An arginine, one helical turn from a second, stands out at the binding site of the target, a Fido domain-containing protein. The site also includes glutamates and a nonpolar patch rich in leucine. The binder is a nanobody, and both chains are numbered sequentially, without an antibody scheme. All structures and binding outcomes here are computed predictions, not measurements.

Target sequence: MPEGLTLAEVLELHDRQIARYGGSSGLREPGLLESALAQPTQELFGQARYPSVPAQAAAYLYFISRAHAFVDANKRTALNCALVWLALHGLRLTLTPDEVFDLTLQVAQGHFSLGEVIERFEGAT

Starting nanobody: QVQLQESGGGLVQAGGSLRLSCAASGSSIINSPVGWYRQAPGKQREFVAISLPSSTYYAGSVKGRFTISRDNAKNTVYLQMNSLEPEDTAVYYCNVIKGRAQYWGQGTQVTVSA

Structure prediction before any mutation:
Amino acid sequence: MPEGLTLAEVLELHDRQIARYGGSSGLREPGLLESALAQPTQELFGQARYPSVPAQAAAYLYFISRAHAFVDANKRTALNCALVWLALHGLRLTLTPDEVFDLTLQVAQGHFSLGEVIERFEGAT
Amino acid sequence: QVQLQESGGGLVQAGGSLRLSCAASGSSIINSPVGWYRQAPGKQREFVAISLPSSTYYAGSVKGRFTISRDNAKNTVYLQMNSLEPEDTAVYYCNVIKGRAQYWGQGTQVTVSA
């Protein structure tokens, strides 16, 4: 099992979003993306900062969408990363596509704390 | 929307091989993340393999014996299972991540006899 999604994997997932649904390619802030990808599997003081897989998936959604490091497709890339992380661990998100889209939009707009996103993911897996 | 149908399961003797297929309809799964999972009676569903656009991962228990692959022309994903053991007995499911959702098939039964 991977210790986290790699930068190369996330960039390819983003390229697929642009190729399939349009938008301008480009990574404006590589450092912000790298920082966002380091968070979900981070350990602090020898302990996992986000100890459950659903919490780590929520962190991918939260930090990637909030970082806004790409020119376009930040929200969709953030969601895809979260879903891939759940799938790597055999977990299904039970939210409907519309519910997950609305949640992703609200997260990107700053309307939920990370803790609230974690609760929603933990309650829907 | 994507509909997934697994096939290729059956009864096989230990040491044998099977190839599972996951045919997708309704939308293309070219370059979508696709995976295989299994659930044995009385156990939780477990990860088997996943193919991302640039990476492939296997569960430790199947690495070296199972291979995930794709046929883009047929919109189909495969799991080649070699050196099968009785512990591989399970219902096998495929999964695709596309757009906002995960899509799951109904599963195909694999039974490995001693």

Each mutant is made from the working design, the best sequence so far, and replaces it only if predicted to bind better.

L52R/R100K alters two binder loops. In CDR2, L52 rests against target E9 and V84; in CDR3, R100 lies on target L79, P97 and F101 and forms a salt bridge with D98. The mutant complex is predicted to be far looser than the starting one. No reliable pose emerges, and the two mutations' effects cannot be separated.

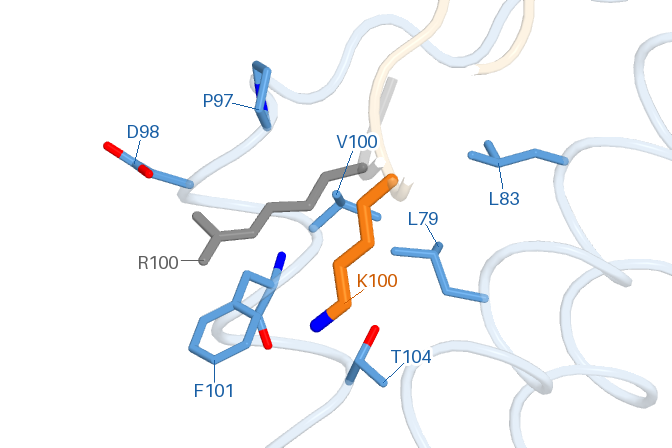
R100K laid onto the earlier pose, with the old side chain gray, the new one orange and target residues, including L79, P97, D98 and F101, blue. In every panel, a dashed line is a polar contact in that particular model; only those that persist from model to model count as bonds in the text.

L52N replaces only the leucine that meets target E9 and V84. Under this mutation, computed affinity drops sharply. The binder has no well-defined placement, so the reason is an inference: a polar amide probably cannot stand in for leucine against the nonpolar target V84.

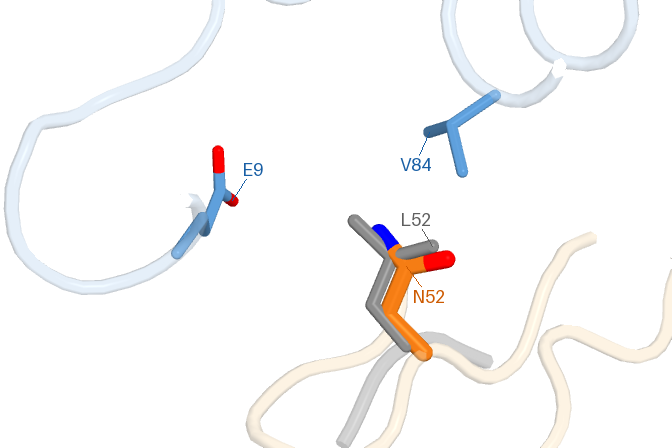
L52N superimposed on the earlier pose, beside target E9 and V84.

S28P/S54N changes binder S28, a CDR1 residue without lasting target contact, and S54, which touches target E12 from CDR2. Binding is predicted to be much weaker than that of the working design. No dependable complex is found. Proline may distort CDR1, or asparagine may fit poorly beside the target helix.

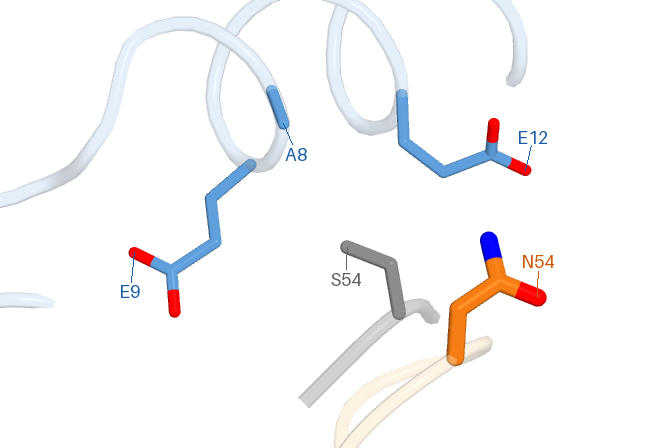
S54N placed on the earlier pose, near target A8, E9 and E12.

L52Q/R100N substitutes amides for the leucine on target V84 and the arginine paired with target D98. The mutant is expected to bind far less avidly than the working design. Its pose is unresolved; loss of nonpolar packing and loss of the charge pair could both contribute.

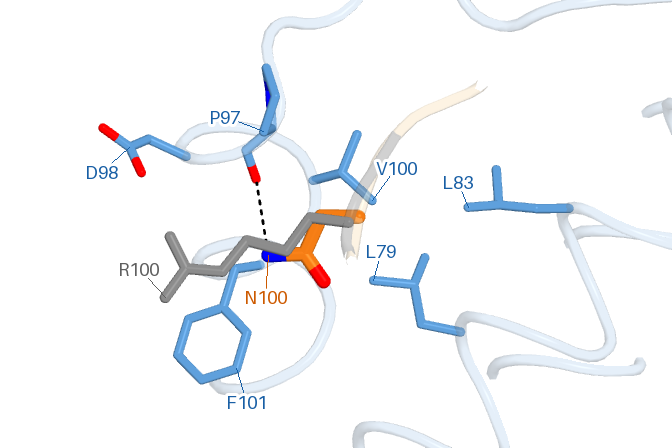
R100N with target L79, L83, P97, D98, V100 and F101.

I30N changes a CDR1 residue whose backbone hydrogen-bonds to target R20. Relative to the working design, the modelled association is essentially unaltered, and the mutation is not kept. Binder N30 makes no persistent contact, which suggests that neither the isoleucine nor that bond contributes much here.

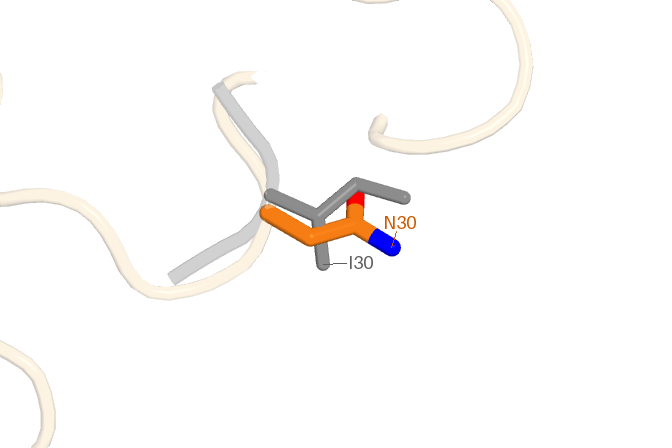
I30N, with no target residue near enough to be drawn.

Q102H replaces the CDR3 glutamine that hydrogen-bonds to the backbone of target L91 and L93. The predicted complex is looser than with the working design. The binder adopts another pose, in which H102 only grazes target T6 and E9. Histidine may be unable to reproduce the bonds that helped orient the loop.

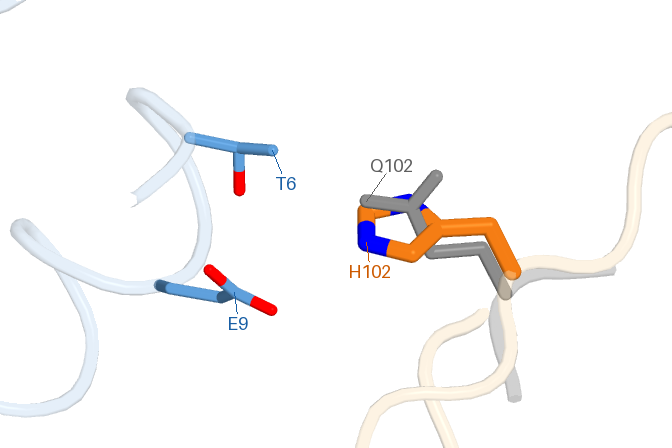
Q102H near target T6 and E9, with the old binder laid onto the new pose.

P53G removes the CDR2 proline ring that sits against target L13. Under this mutation, predicted affinity holds about steady, so proline stays. Binder G53 merely brushes target E12 and R16. The binder backbone gains a hydrogen bond from L52 to target R16 and loses one from G99 to target N80, while binder R70 nears the like charge of target R16. These changes may roughly cancel.

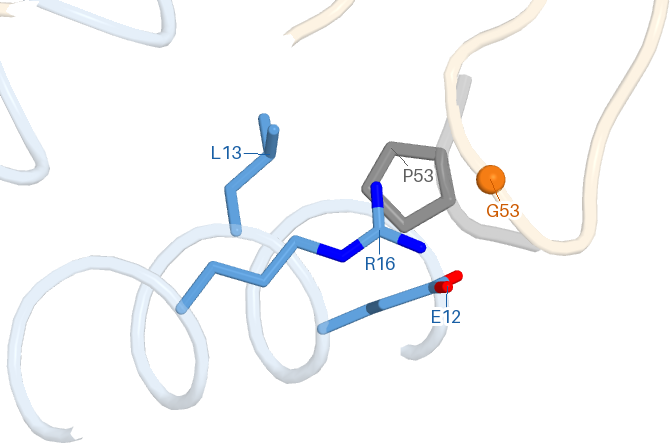
P53G with target E12, L13 and R16.

S28Y puts an aromatic ring in place of the CDR1 serine, which has no consistent partner on the target. Computed binding is far weaker than that of the working design, and no credible pose results. The contacts do not explain this loss.

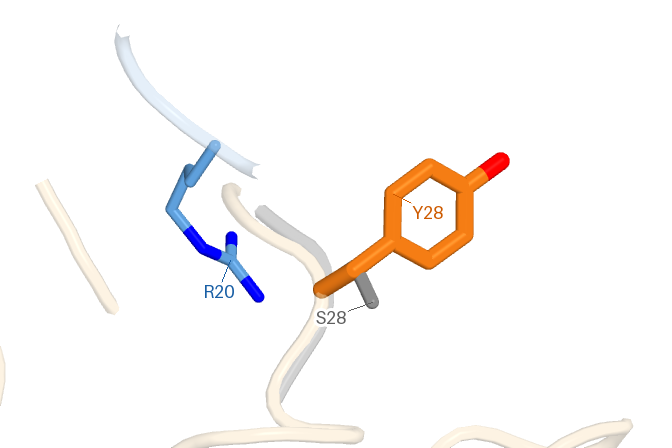
S28Y overlaid on the earlier pose, with target R20.

L52V/K98Q shortens the leucine on target E9 and V84 and neutralizes a CDR3 lysine lying against the similarly charged target R20. The mutant is expected to bind less avidly than the working design. Binder V52 now meets target L13, and binder Q98 hydrogen-bonds to target R20. CDR1 gains bonds to both target arginines, but contacts from binder S55, R100 and Q102 to target E9, L79 and L93, respectively, disappear. The losses may outweigh the gains, though neither mutation is isolated.

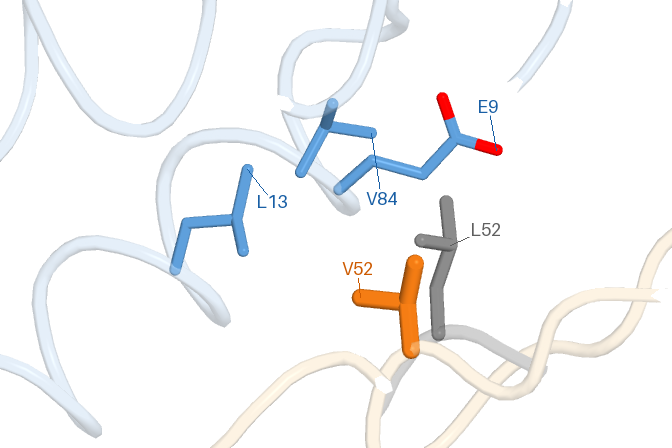
L52V with target E9, L13 and V84.

S28Q gives the same CDR1 serine, still without a regular target contact, a longer polar side chain. Relative to the working design, it greatly weakens the predicted association. The pose is again uncertain. Since glutamine fares like tyrosine, the loop may need a small residue here to hold its shape.

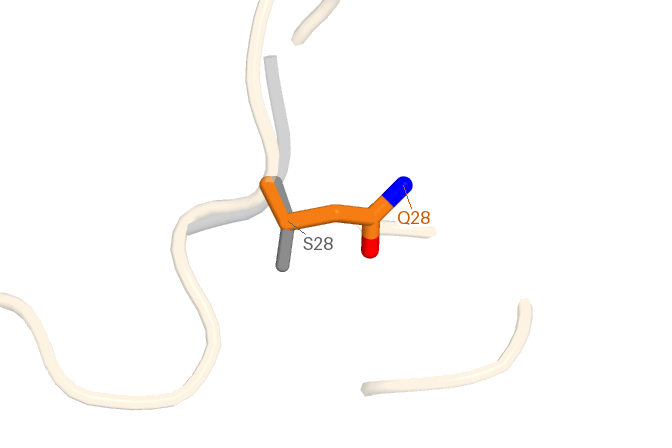
S28Q laid onto the earlier pose, with no target residue within drawing range.

N31E introduces a negative charge at a CDR1 position that leans on target R16. The complex is predicted to be tighter, and this mutant becomes the working design. Binder E31 retains the packing and adds a salt bridge to target R16, the likely source of the gain.

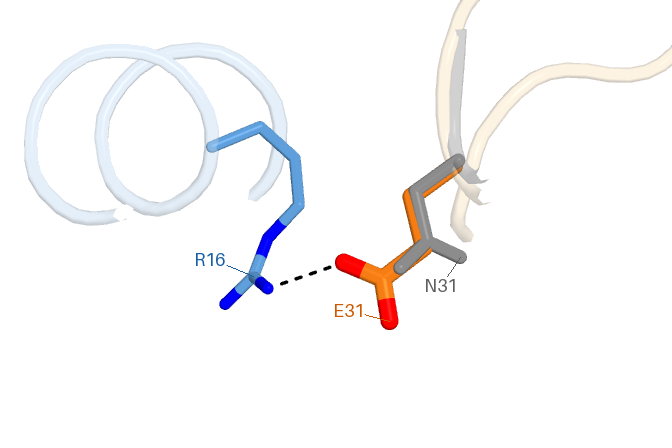
N31E beside target R16.

E31W/S55K replaces that glutamate, paired with target R16, and the CDR2 serine that hydrogen-bonds to target E9. Under these mutations, modelled affinity falls steeply. Binder W31 still lies against target R16 but cannot form the salt bridge, and binder K55 scarcely reaches target E9 despite their opposite charges. Binder S54 trades packing on target E12 for a hydrogen bond, apparently too little to offset the lost polar interactions.

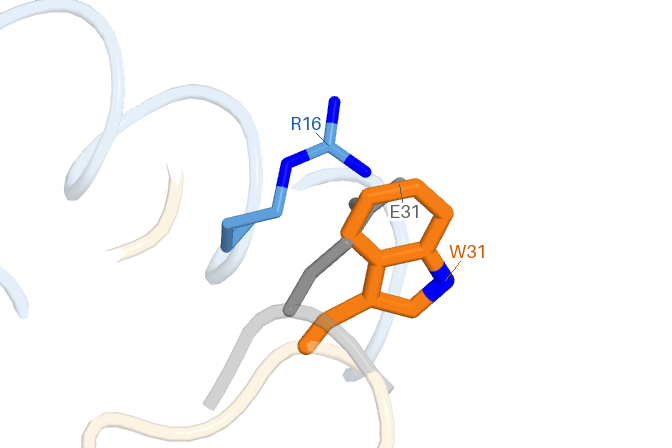
E31W beside target R16.

K98E reverses the charge of the CDR3 lysine next to target R20. Predicted binding is stronger than that of the working design, and K98E is carried forward with N31E. Binder E98 forms salt bridges with target R16 and R20 and a hydrogen bond with target Y21, probably turning repulsion into attraction. Nearby contacts rearrange: binder E31 gives up its salt bridge to target R16, while binder I30 and S32 gain hydrogen bonds to that arginine.

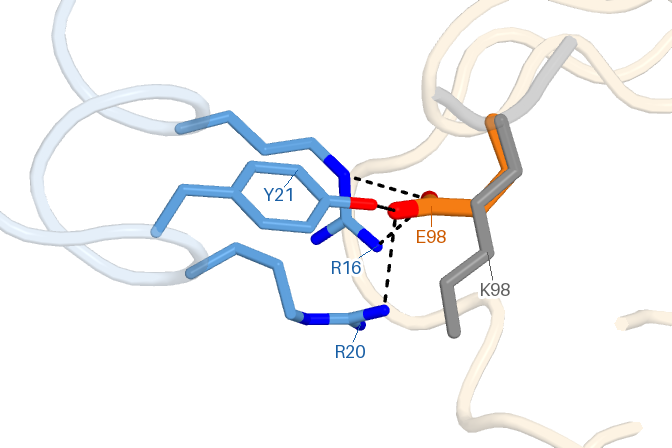
K98E with target R16, R20 and Y21.

S27T/A101R changes a CDR1 serine now hydrogen-bonded to target R20 and a CDR3 alanine in marginal contact with target L83 and P97. The mutant is expected to bind much as the working design does and is set aside. Binder T27 preserves the hydrogen bond, and R101 lies against target P97. Conserved hydroxyl chemistry and a peripheral added contact could account for the lack of change.

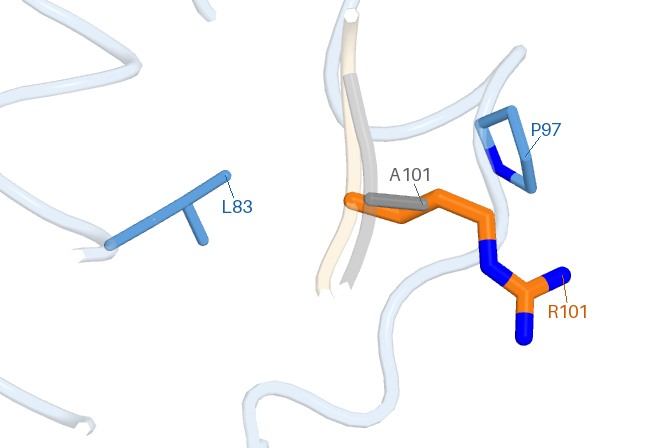
A101R with target L83 and P97.

S28R/I97Y enlarges binder S28, whose backbone now bonds to target R16 and R20, and the CDR3 isoleucine seated on target L83 and V84. Relative to the working design, the computed association weakens severely. The pose changes, leaving binder R28 without a stable contact and Y97 on target T6 and A8. Either larger side chain could be incompatible with the earlier arrangement.

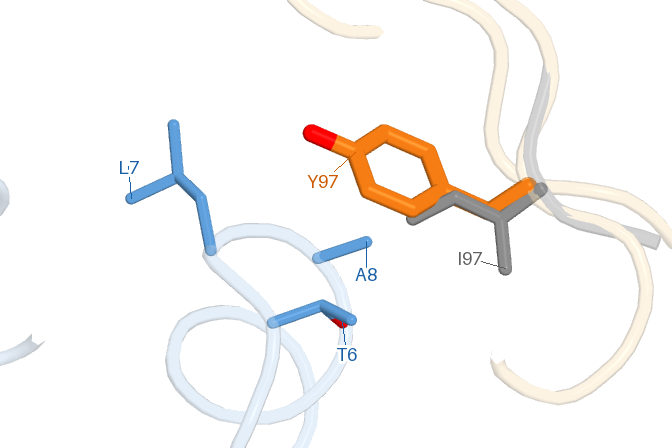
I97Y near target T6, L7 and A8, with the old binder superimposed on the new pose.

E31Y/Q102Y installs two tyrosines, replacing a glutamate that now only skims target R16 and the glutamine bonded to the backbone of target L91 and L93. The modelled complex is tighter, and both mutations enter the working design. Binder Y31 rests on target A19 and R20. Binder Y102 lies against target L83, R92 and L93 and hydrogen-bonds to the L83 backbone. The added packing plausibly outweighs the loss of the salt bridge between binder E98 and target R16, but neither tyrosine can be credited alone.

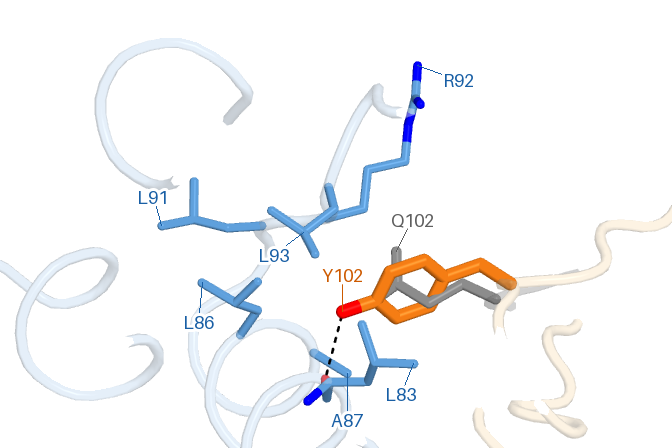
Q102Y with target L83, L86, A87, L91, R92 and L93.

I30W/I97W substitutes tryptophans for binder I30, whose backbone bonds to target R16, and I97, which covers target L83 and V84. Under this pair, predicted affinity drops far, and neither is kept. Binder W30 adds packing on target R16 and A19, but W97 touches only target L83. Binder Y37 loses its packing on target A87, as does binder Y102 on target L83 and L93, suggesting that the bulk at position 97 pries the surfaces apart.

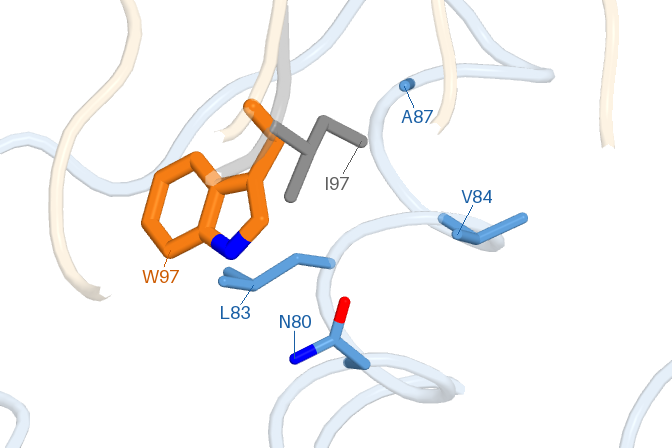
I97W with target N80, L83, V84 and A87.

The best design overall is N31Y/K98E/Q102Y, which has a confidently modelled interface and is predicted to bind far better than the starting nanobody.

Final sequence: QVQLQESGGGLVQAGGSLRLSCAASGSSIIYSPVGWYRQAPGKQREFVAISLPSSTYYAGSVKGRFTISRDNAKNTVYLQMNSLEPEDTAVYYCNVIEGRAYYWGQGTQVTVSA

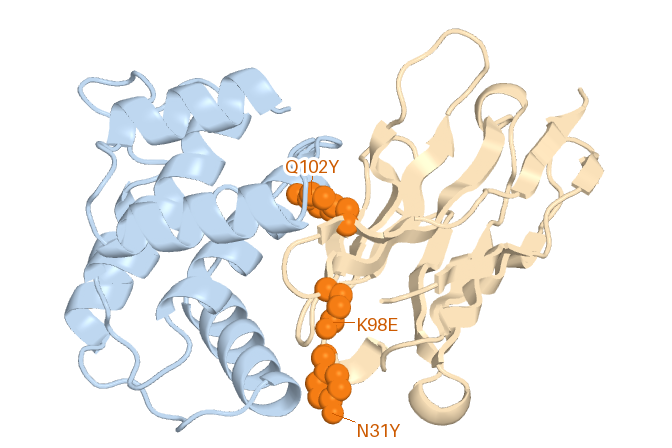
The final complex, with the target pale blue, the binder pale orange and the side chains of N31Y/K98E/Q102Y as orange spheres.

The predictions favor a binder that covers target L13, L83, V84 and L88 with closely fitting nonpolar side chains: P33, I50, L52, P53 and I97, supported by framework Y37 and F47. Around this core they favor a glutamate at binder position 98, facing target R20 and Y21. Glutamate also helps at position 31 while lysine occupies 98, but with E98 present, tyrosines at 31 and 102 together do better. The best design retains S55 and Y57 as hydrogen-bond partners for target E9, and R100 to span target L79, P97 and F101 while pairing with D98.

The predictions argue against a positive charge at binder position 98, polar replacements for L52, larger residues at S28 and histidine at 102. Aromatic bulk at 97 and lysine at 55 also look unfavorable, although that evidence comes only from double mutants.